# Nanobody substitutions against a LuxR family regulator

The target was a LuxR family transcriptional regulator from Phascolarctobacterium succinatutens.

Target sequence: MEKAIEKKLESVDPDSYQMFIDNLATLTPKEEDIFNLYVQGCSTKDIISQLGITENTLKYHNKNIYSKLGVKTRKELLQYIELMRNAEH

Starting nanobody (VHH), numbered sequentially along the chain: QVQLVESGGGLVRTGGSLRLSCAASGSTSDINFFKWYRQAPGLQREWIATIFRHQPPQYASSVEGRFTGSRENEETVYLYLNNLEPEDTAVYYCEVFILRQAAFYWGQGTQVTVSS

In silico complex, binder last:
């Protein structure tokens, strides 16, 4: 699973990745909290529990985060996070 | 920007305890959490704990109840390893993510060896 994800990340469009990086600065404080929980590997259930929000509230924030970062899905968001982690190696 | 130094590892007998530390140098206002991982020879790296700034720590089921994390300050966290077993033998690493820098940081790790 994890190695297959890493292989897919190697084919990411460089311009899309740069837009993702540049737009991290546009996240609101609540969106930063959620983003950081994704970075640490939290599931949707974990995020809902830790932040004391509803699933629908998380979906709302996720859509805003996705729009700002130029991704379409949670899977794509996680792919970019993993690319960011691997770019430091 | 940020450098991490893990320390506190060593050789300990089964049933013993150790305190690991992870010290960050650089900007501490950007560190929301520290993650602890370990890697035993021939195995994949395993997440074991996350120490948050303002939330209770989280633990992997493999160490829950035996390991306890705490945050000393914005720059330093501890991981208390209790009731150690030979299976806990590994190099223990600490990792942070700094959102404003879009960057991950980690150190070279600290070796923990648990003898029978």
């Amino acid at each position: 699973m994890e190695k297959a994800i890493e292989k897919k990340l190697e084919s990411v469009d460089p311009d899309s990745y740069q837009m993702f990086i540049d737009n991290l600065a546009t996240l609101t404080p609540k969106e930063e909290d959620i983003f950081n929980l994704y970075v640490q590997g939290c599931s949707t259930k974990d995020i809902i529990s830790q932040l004391g929000i509803t699933e629908n509230t998380l979906k709302y924030h996720n859509k805003n985060i996705y729009s700002k970062l130029g991704v379409k899905t949670r899977k794509e968001l996680l792919q970019y996070i993993e690319l960011m982690r691997n770019a430091e190696h | 920007q940020v450098q991490l130094v893990e320390s506190g590892g060593g050789l300990v007998r089964t049933g013993g305890s150790l305190r690991l530390s992870c010290a960050a140098s650089g900007s501490t206002s950007d560190i929301n959490f520290f993650k602890w991982y370990r890697q035993a020879p021939g195995l994949q790296r395993e997440w074991i704990a996350t120490i948050f700034r303002h939330q209770p720590p989280q633990y992997a089921s493999s160490v829950e109840g035996r390991f306890t994390g705490s945050r000393e300050n914005e720059e330093t966290v501890y991981l208390y390893l209790n009731n150690l077993e030979p299976e806990d033998t590994a190099v223990y690493y600490c990792e942070v993510f700094i959102l404003r820098q879009a960057a991950f940081y980690w150190g070279q790790g600290t070796q923990v060896t648990v003898s029978s």

All structures and binding outcomes here were predictions drawn from modelled interfaces, and none was measured.

## 1. A102->R

In the binder's CDR3, A102->R was predicted to destabilize the complex severely, so the starting design remained the template. Alanine had rested against target I21, whereas the arginine mutant could not be placed reliably. A long, charged side chain was probably a poor match for this nonpolar spot.

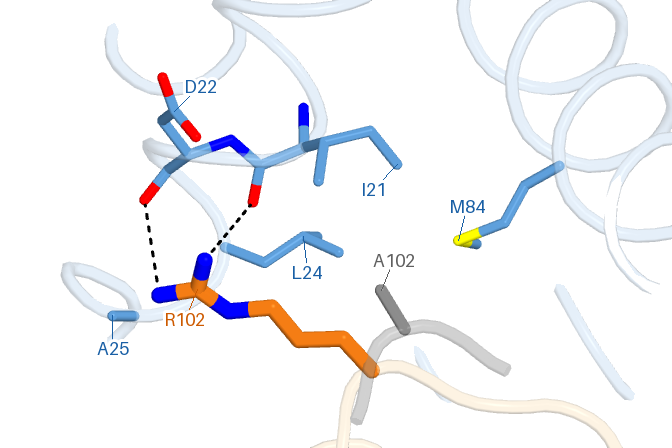
A102->R with target I21, D22, L24, A25 and M84, showing the old side chain in gray, the new one in orange and target residues in blue. These views use one predicted model apiece and draw its polar contacts as dashes; the text follows the consensus of the predictions, so the two can differ.

## 2. A103->P

The neighbouring CDR3 substitution, A103->P, underperformed the template in silico and was dropped. A103 had made no lasting contact with the target, and the mutant's binding mode was uncertain, so contacts did not explain the result. Proline restricts the backbone and may have disturbed the loop's shape.

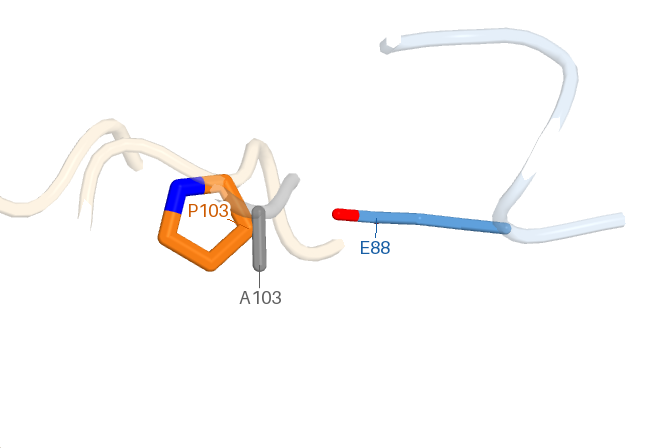
A103->P with target E88, the mutant overlaid on the template's pose.

## 3. A102->Y

With A102->Y in CDR3, predicted affinity was much lower, and the template was unchanged. A bulky ring replaced the methyl group that had touched target I21, and no dependable arrangement of the complex emerged. Since neutral tyrosine and charged arginine both fared badly, size seemed the likelier problem.

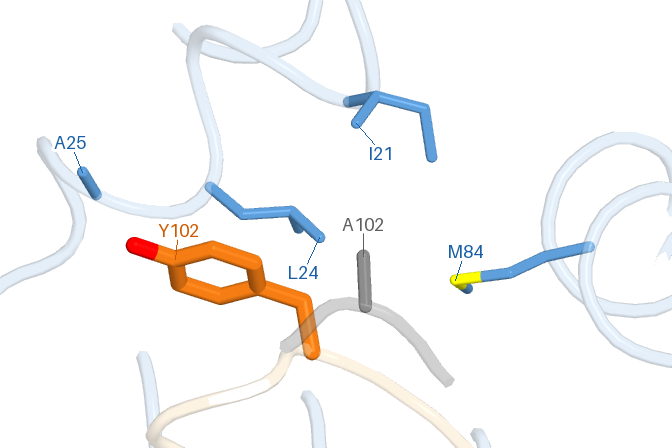
A102->Y overlaid on the template's pose, with target I21, L24, A25 and M84.

## 4. D30->R

D30->R in CDR1 made the modelled interaction much stronger, and this mutant became the template. The aspartate had lacked a steady partner, while arginine formed a salt bridge with target E32. A longer, positive side chain plausibly suited this acidic part of the target.

Elsewhere, binder N32 gained a hydrogen bond to target N36, binder P56 a backbone hydrogen bond to target Q50, and binder A102 packing against target M84. Target Q40 lost its contact with binder F33, and its backbone no longer hydrogen-bonded to binder K35.

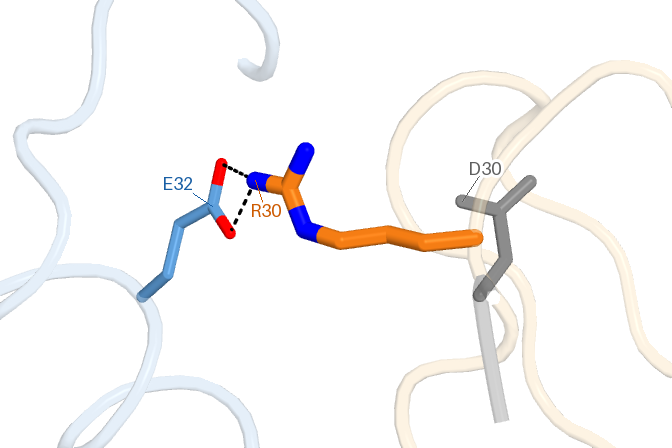
D30->R shown with target E32.

## 5. A102->R

Repeated on the template carrying R30, A102->R was again expected to hurt badly and was discarded. The CDR3 alanine now lay against both I21 and M84 of the target, and arginine left the binder without a trustworthy placement. This supported the idea that these hydrophobic neighbours left room only for a small residue.

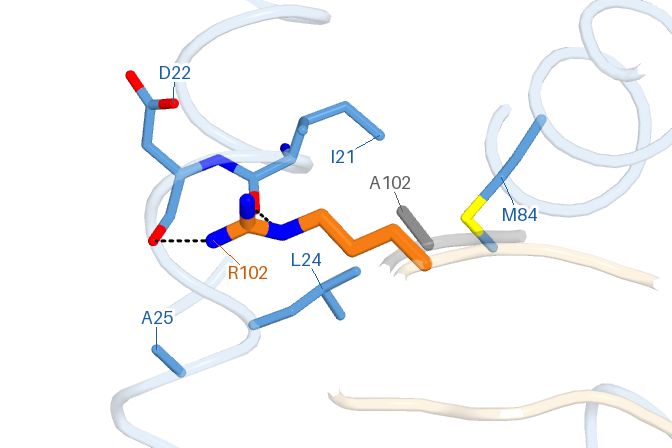
A102->R shown with target I21, D22, L24, A25 and M84.

## 6. R100->I

The CDR3 mutant R100->I underperformed by a wide margin in silico and was not kept. In this template, R100 only grazed target A25 and E32, and isoleucine made no persistent contact. Such light contacts hardly explained so large an effect, although arginine's charge may have attracted target E32, its salt-bridge partner in the starting design.

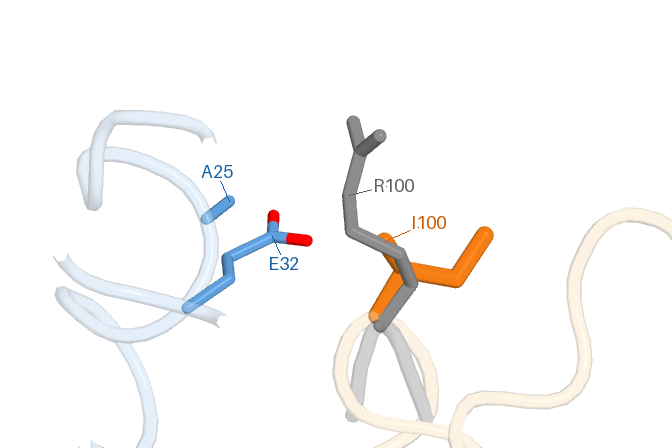
R100->I shown with target A25 and E32.

## 7. Q55->T

Predicted affinity was essentially unchanged by Q55->T in CDR2, and the template kept its glutamine. Q55 had packed against target Q50 and L51, whereas the shorter threonine merely brushed those residues and target L37. Binder F52 gained contact with target N36, which may have offset the looser packing.

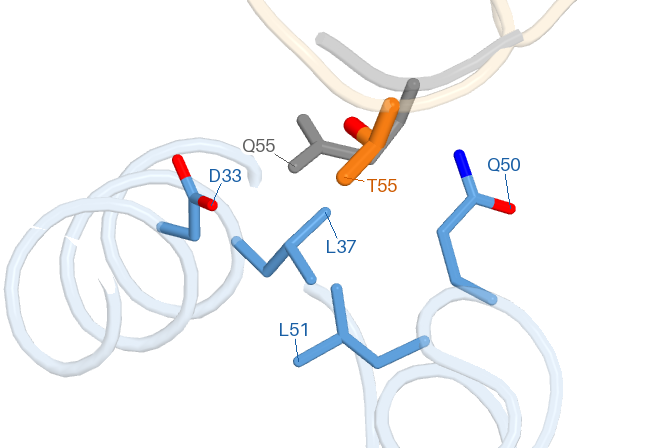
Q55->T shown with target D33, L37, Q50 and L51.

## 8. F52->Y

F52->Y, also in CDR2, was predicted to destabilize the complex greatly and was set aside. The phenylalanine ring had lain against target L37 and Q40, but the tyrosine mutant's position was unresolved. Tyrosine adds only a hydroxyl, so the site may have lacked either the space or a hydrogen-bond partner for it.

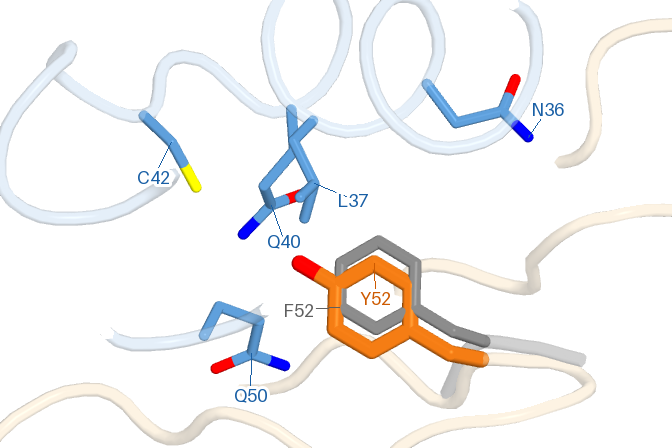
F52->Y overlaid on the template's pose, with target N36, L37, Q40, C42 and Q50.

## 9. F33->L

The CDR1 mutant F33->L outperformed the template in silico and replaced it, carrying R30 along. Phenylalanine had packed against target V39, while leucine met both V39 and N36. A smaller, branched hydrophobic group may have fitted this helix surface better.

In CDR2, binder H54 gained packing and a hydrogen bond with target D33, which could also have contributed. Meanwhile, binder N32 lost its hydrogen bond to target N36, and binder K35 stopped packing against target Q40.

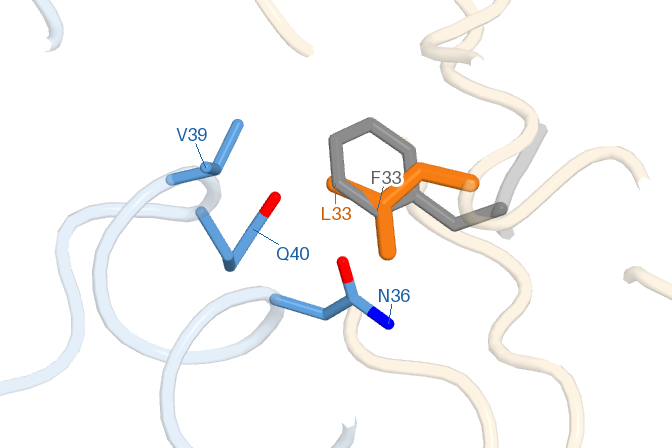
F33->L shown with target N36, V39 and Q40.

## 10. N32->D

N32->D in CDR1 was expected to help, and it joined R30 and L33 in the template. Asparagine had simply rested against target N36, whereas aspartate kept that contact and restored a hydrogen bond. The two side chains are similar in size, so the benefit probably came from the carboxylate being a better acceptor for the target's amide.

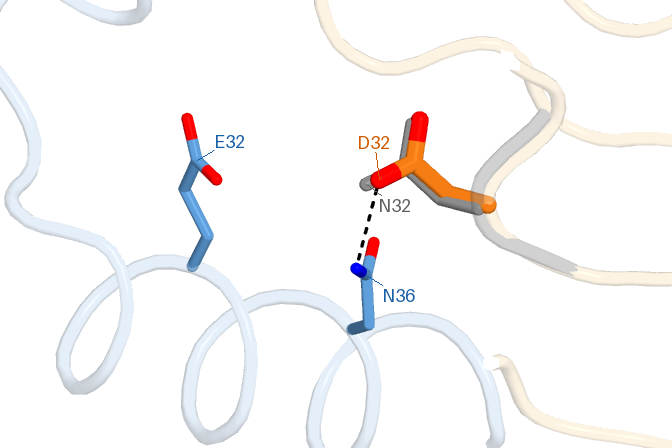
Binder N32->D shown with target E32 and N36.

## 11. T50->I

The modelled interaction became much weaker with T50->I in CDR2, so threonine stayed. In the template, T50 both touched and hydrogen-bonded to target Q40. Isoleucine, lacking a hydroxyl, kept only the packing. Binder Q58 also lost its hydrogen bond to target Q40, and binder Q55 its packing against target Q50. The polar network around target Q40 apparently mattered more than added hydrophobic bulk.

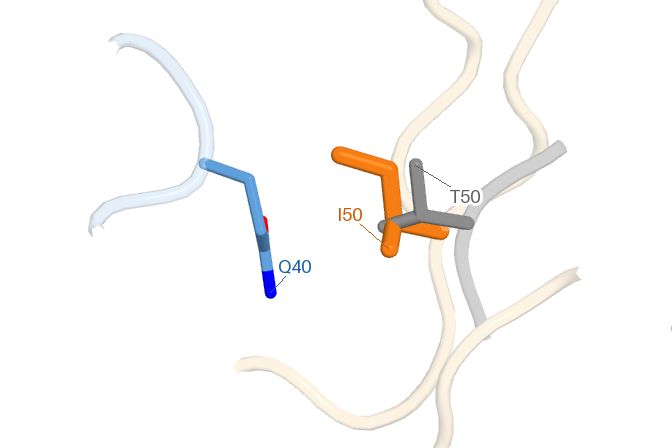
T50->I shown with target Q40.

## 12. F104->Y

F104->Y in CDR3 lowered predicted affinity sharply and was not adopted. F104 had nestled against target V39, M84 and R85, with a backbone hydrogen bond to target H89. The mutant docked differently, with Y104 against target L27, E32, F35 and N36 and a backbone hydrogen bond to that asparagine. The original, largely nonpolar site may not have accommodated a hydroxyl, though the rearrangement made a local explanation uncertain.

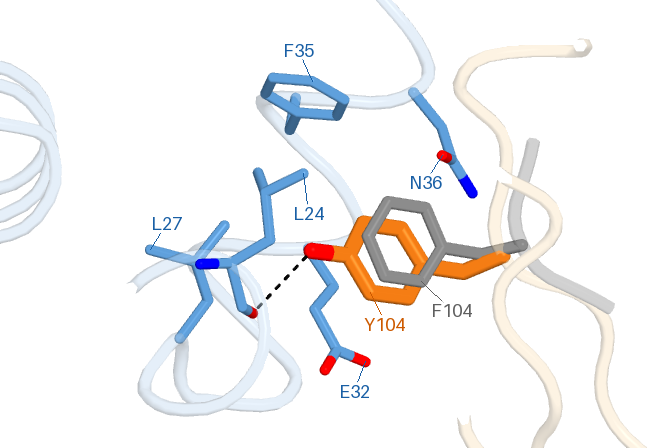
F104->Y with target L24, L27, E32, F35 and N36, the template overlaid on the mutant's pose.

## 13. F97->M

Another CDR3 substitution, F97->M, was expected to hurt considerably and left the template as it was. Phenylalanine had spanned target F35, V39 and M84, and methionine retained only V39 and M84. Binder D32 also lost its packing and hydrogen bond with target N36 and sat near the similarly charged target E32. A flexible chain seemed unable to replace a broad, rigid ring on this hydrophobic patch.

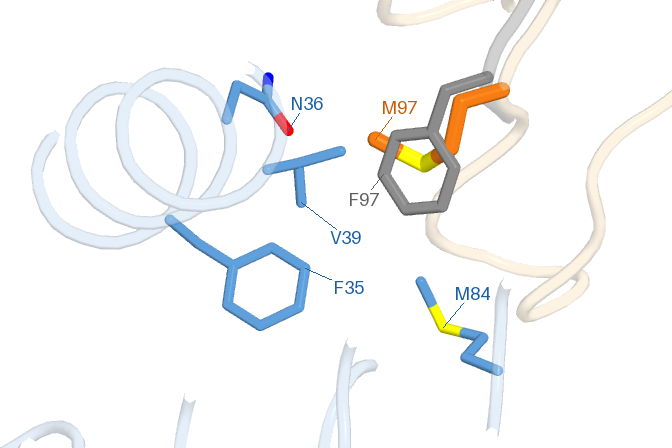
F97->M shown with target F35, N36, V39 and M84.

## 14. F52->P

In silico, the CDR2 mutant F52->P underperformed heavily and was dropped. Proline preserved the contact with target Q40 but not with target L37. Hydrogen bonds from binder K35 and T50 to target Q40 disappeared, as did that from binder H54 to target D33. Proline may have both shortened the reach and distorted the loop. Together with F52->Y, this suggested a site closely matched to phenylalanine.

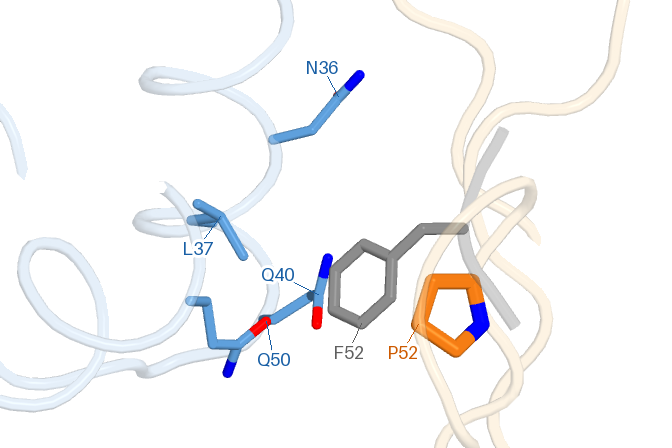
F52->P shown with target N36, L37, Q40 and Q50.

## 15. Q55->R

Q55->R in CDR2 weakened the modelled interaction and was not carried forward. Glutamine had touched target Q50 and L51. Arginine stayed against Q50 and hydrogen-bonded to its backbone, but gave up L51. Binder K35 lost its hydrogen bond to target Q40, and binder H54 lost both packing and hydrogen bonding with target D33. These losses, not seen with threonine, probably outweighed the new bond.

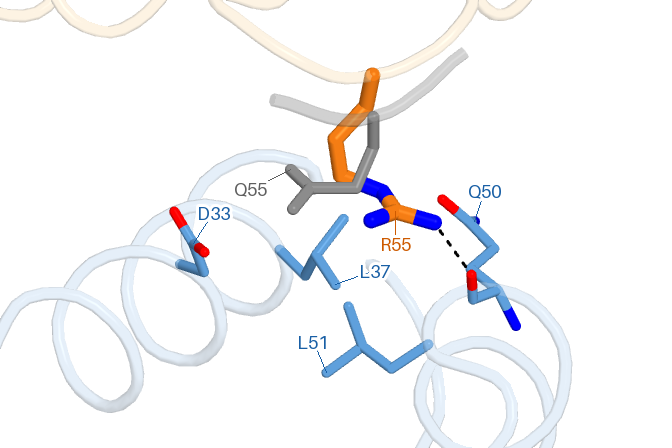
Q55->R shown with target D33, L37, Q50 and L51.

## 16. R100->Y

Predicted affinity was far lower for R100->Y in CDR3, and the template retained arginine. R100 formed a salt bridge with target E32 in this template, whereas the mutant took up a different orientation, with tyrosine against target A87 and E88. Isoleucine and tyrosine differ in shape but are both neutral, which pointed to the lost positive charge as a shared cause.

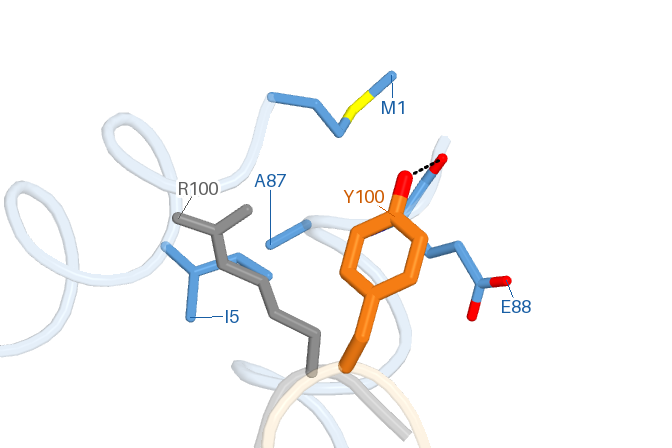
R100->Y with target M1, I5, A87 and E88, the template overlaid on the mutant's pose.

## 17. L99->N

L99->N in CDR3 was predicted to destabilize the complex and was not kept. Leucine had packed against target L24, E32 and F35. Asparagine only skimmed these and target A25, L27 and N36, while binder D32 came near the negative charge of target E32. A polar amide likely filled this mostly hydrophobic site less well.

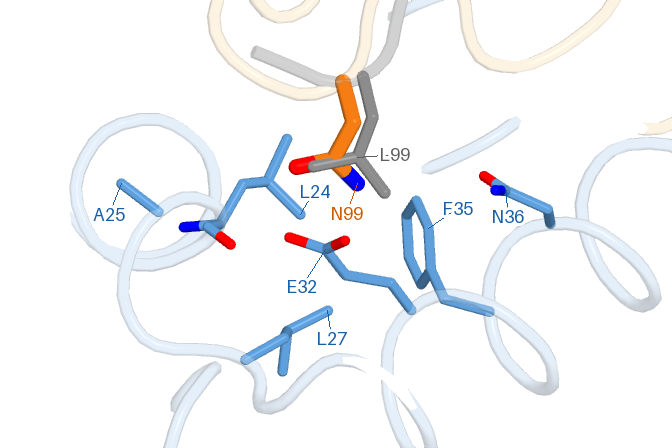
L99->N shown with target L24, A25, L27, E32, F35 and N36.

## The final design and what the predictions favored

The best design was mutant 10, which combined D30->R, N32->D and F33->L, all in CDR1. Its interface was modelled with confidence, and its predicted affinity was much higher than that of the starting design.

Final sequence: QVQLVESGGGLVRTGGSLRLSCAASGSTSRIDLFKWYRQAPGLQREWIATIFRHQPPQYASSVEGRFTGSRENEETVYLYLNNLEPEDTAVYYCEVFILRQAAFYWGQGTQVTVSS

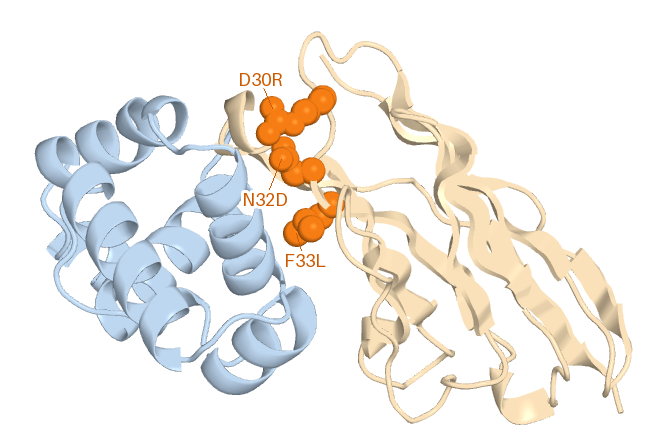
The whole final complex, with the target in pale blue, the binder in pale orange and the side chains that differ from the start as orange spheres.

Against the target's hydrophobic surface of I21, L24, F35, V39 and M84, the predictions favored closely fitted nonpolar residues in CDR3: phenylalanine at binder positions 97 and 104, leucine at 99 and a small alanine at 102. Leucine was preferred at binder position 33, against target N36 and V39, and phenylalanine at 52, against target L37 and Q40.

Around this packing, they favored complementary charges and hydrogen bonds. Arginines at binder positions 30 and 100 paired with target E32, an aspartate at binder position 32 bonded to target N36, and binder T50 joined K35 and Q58 in bonding to target Q40. Binder H54 also bonded to target D33, and binder E95 formed a salt bridge with target R85, although neither position was varied. Binder position 55 accepted glutamine or threonine.

The predictions argued against bulk at binder position 102, tyrosine at 52 or 104, proline at 52 or 103, and arginine at 55. They also disfavored removing the hydroxyl at 50, the ring at 97, the hydrophobic side chain at 99 or the positive charge at 100.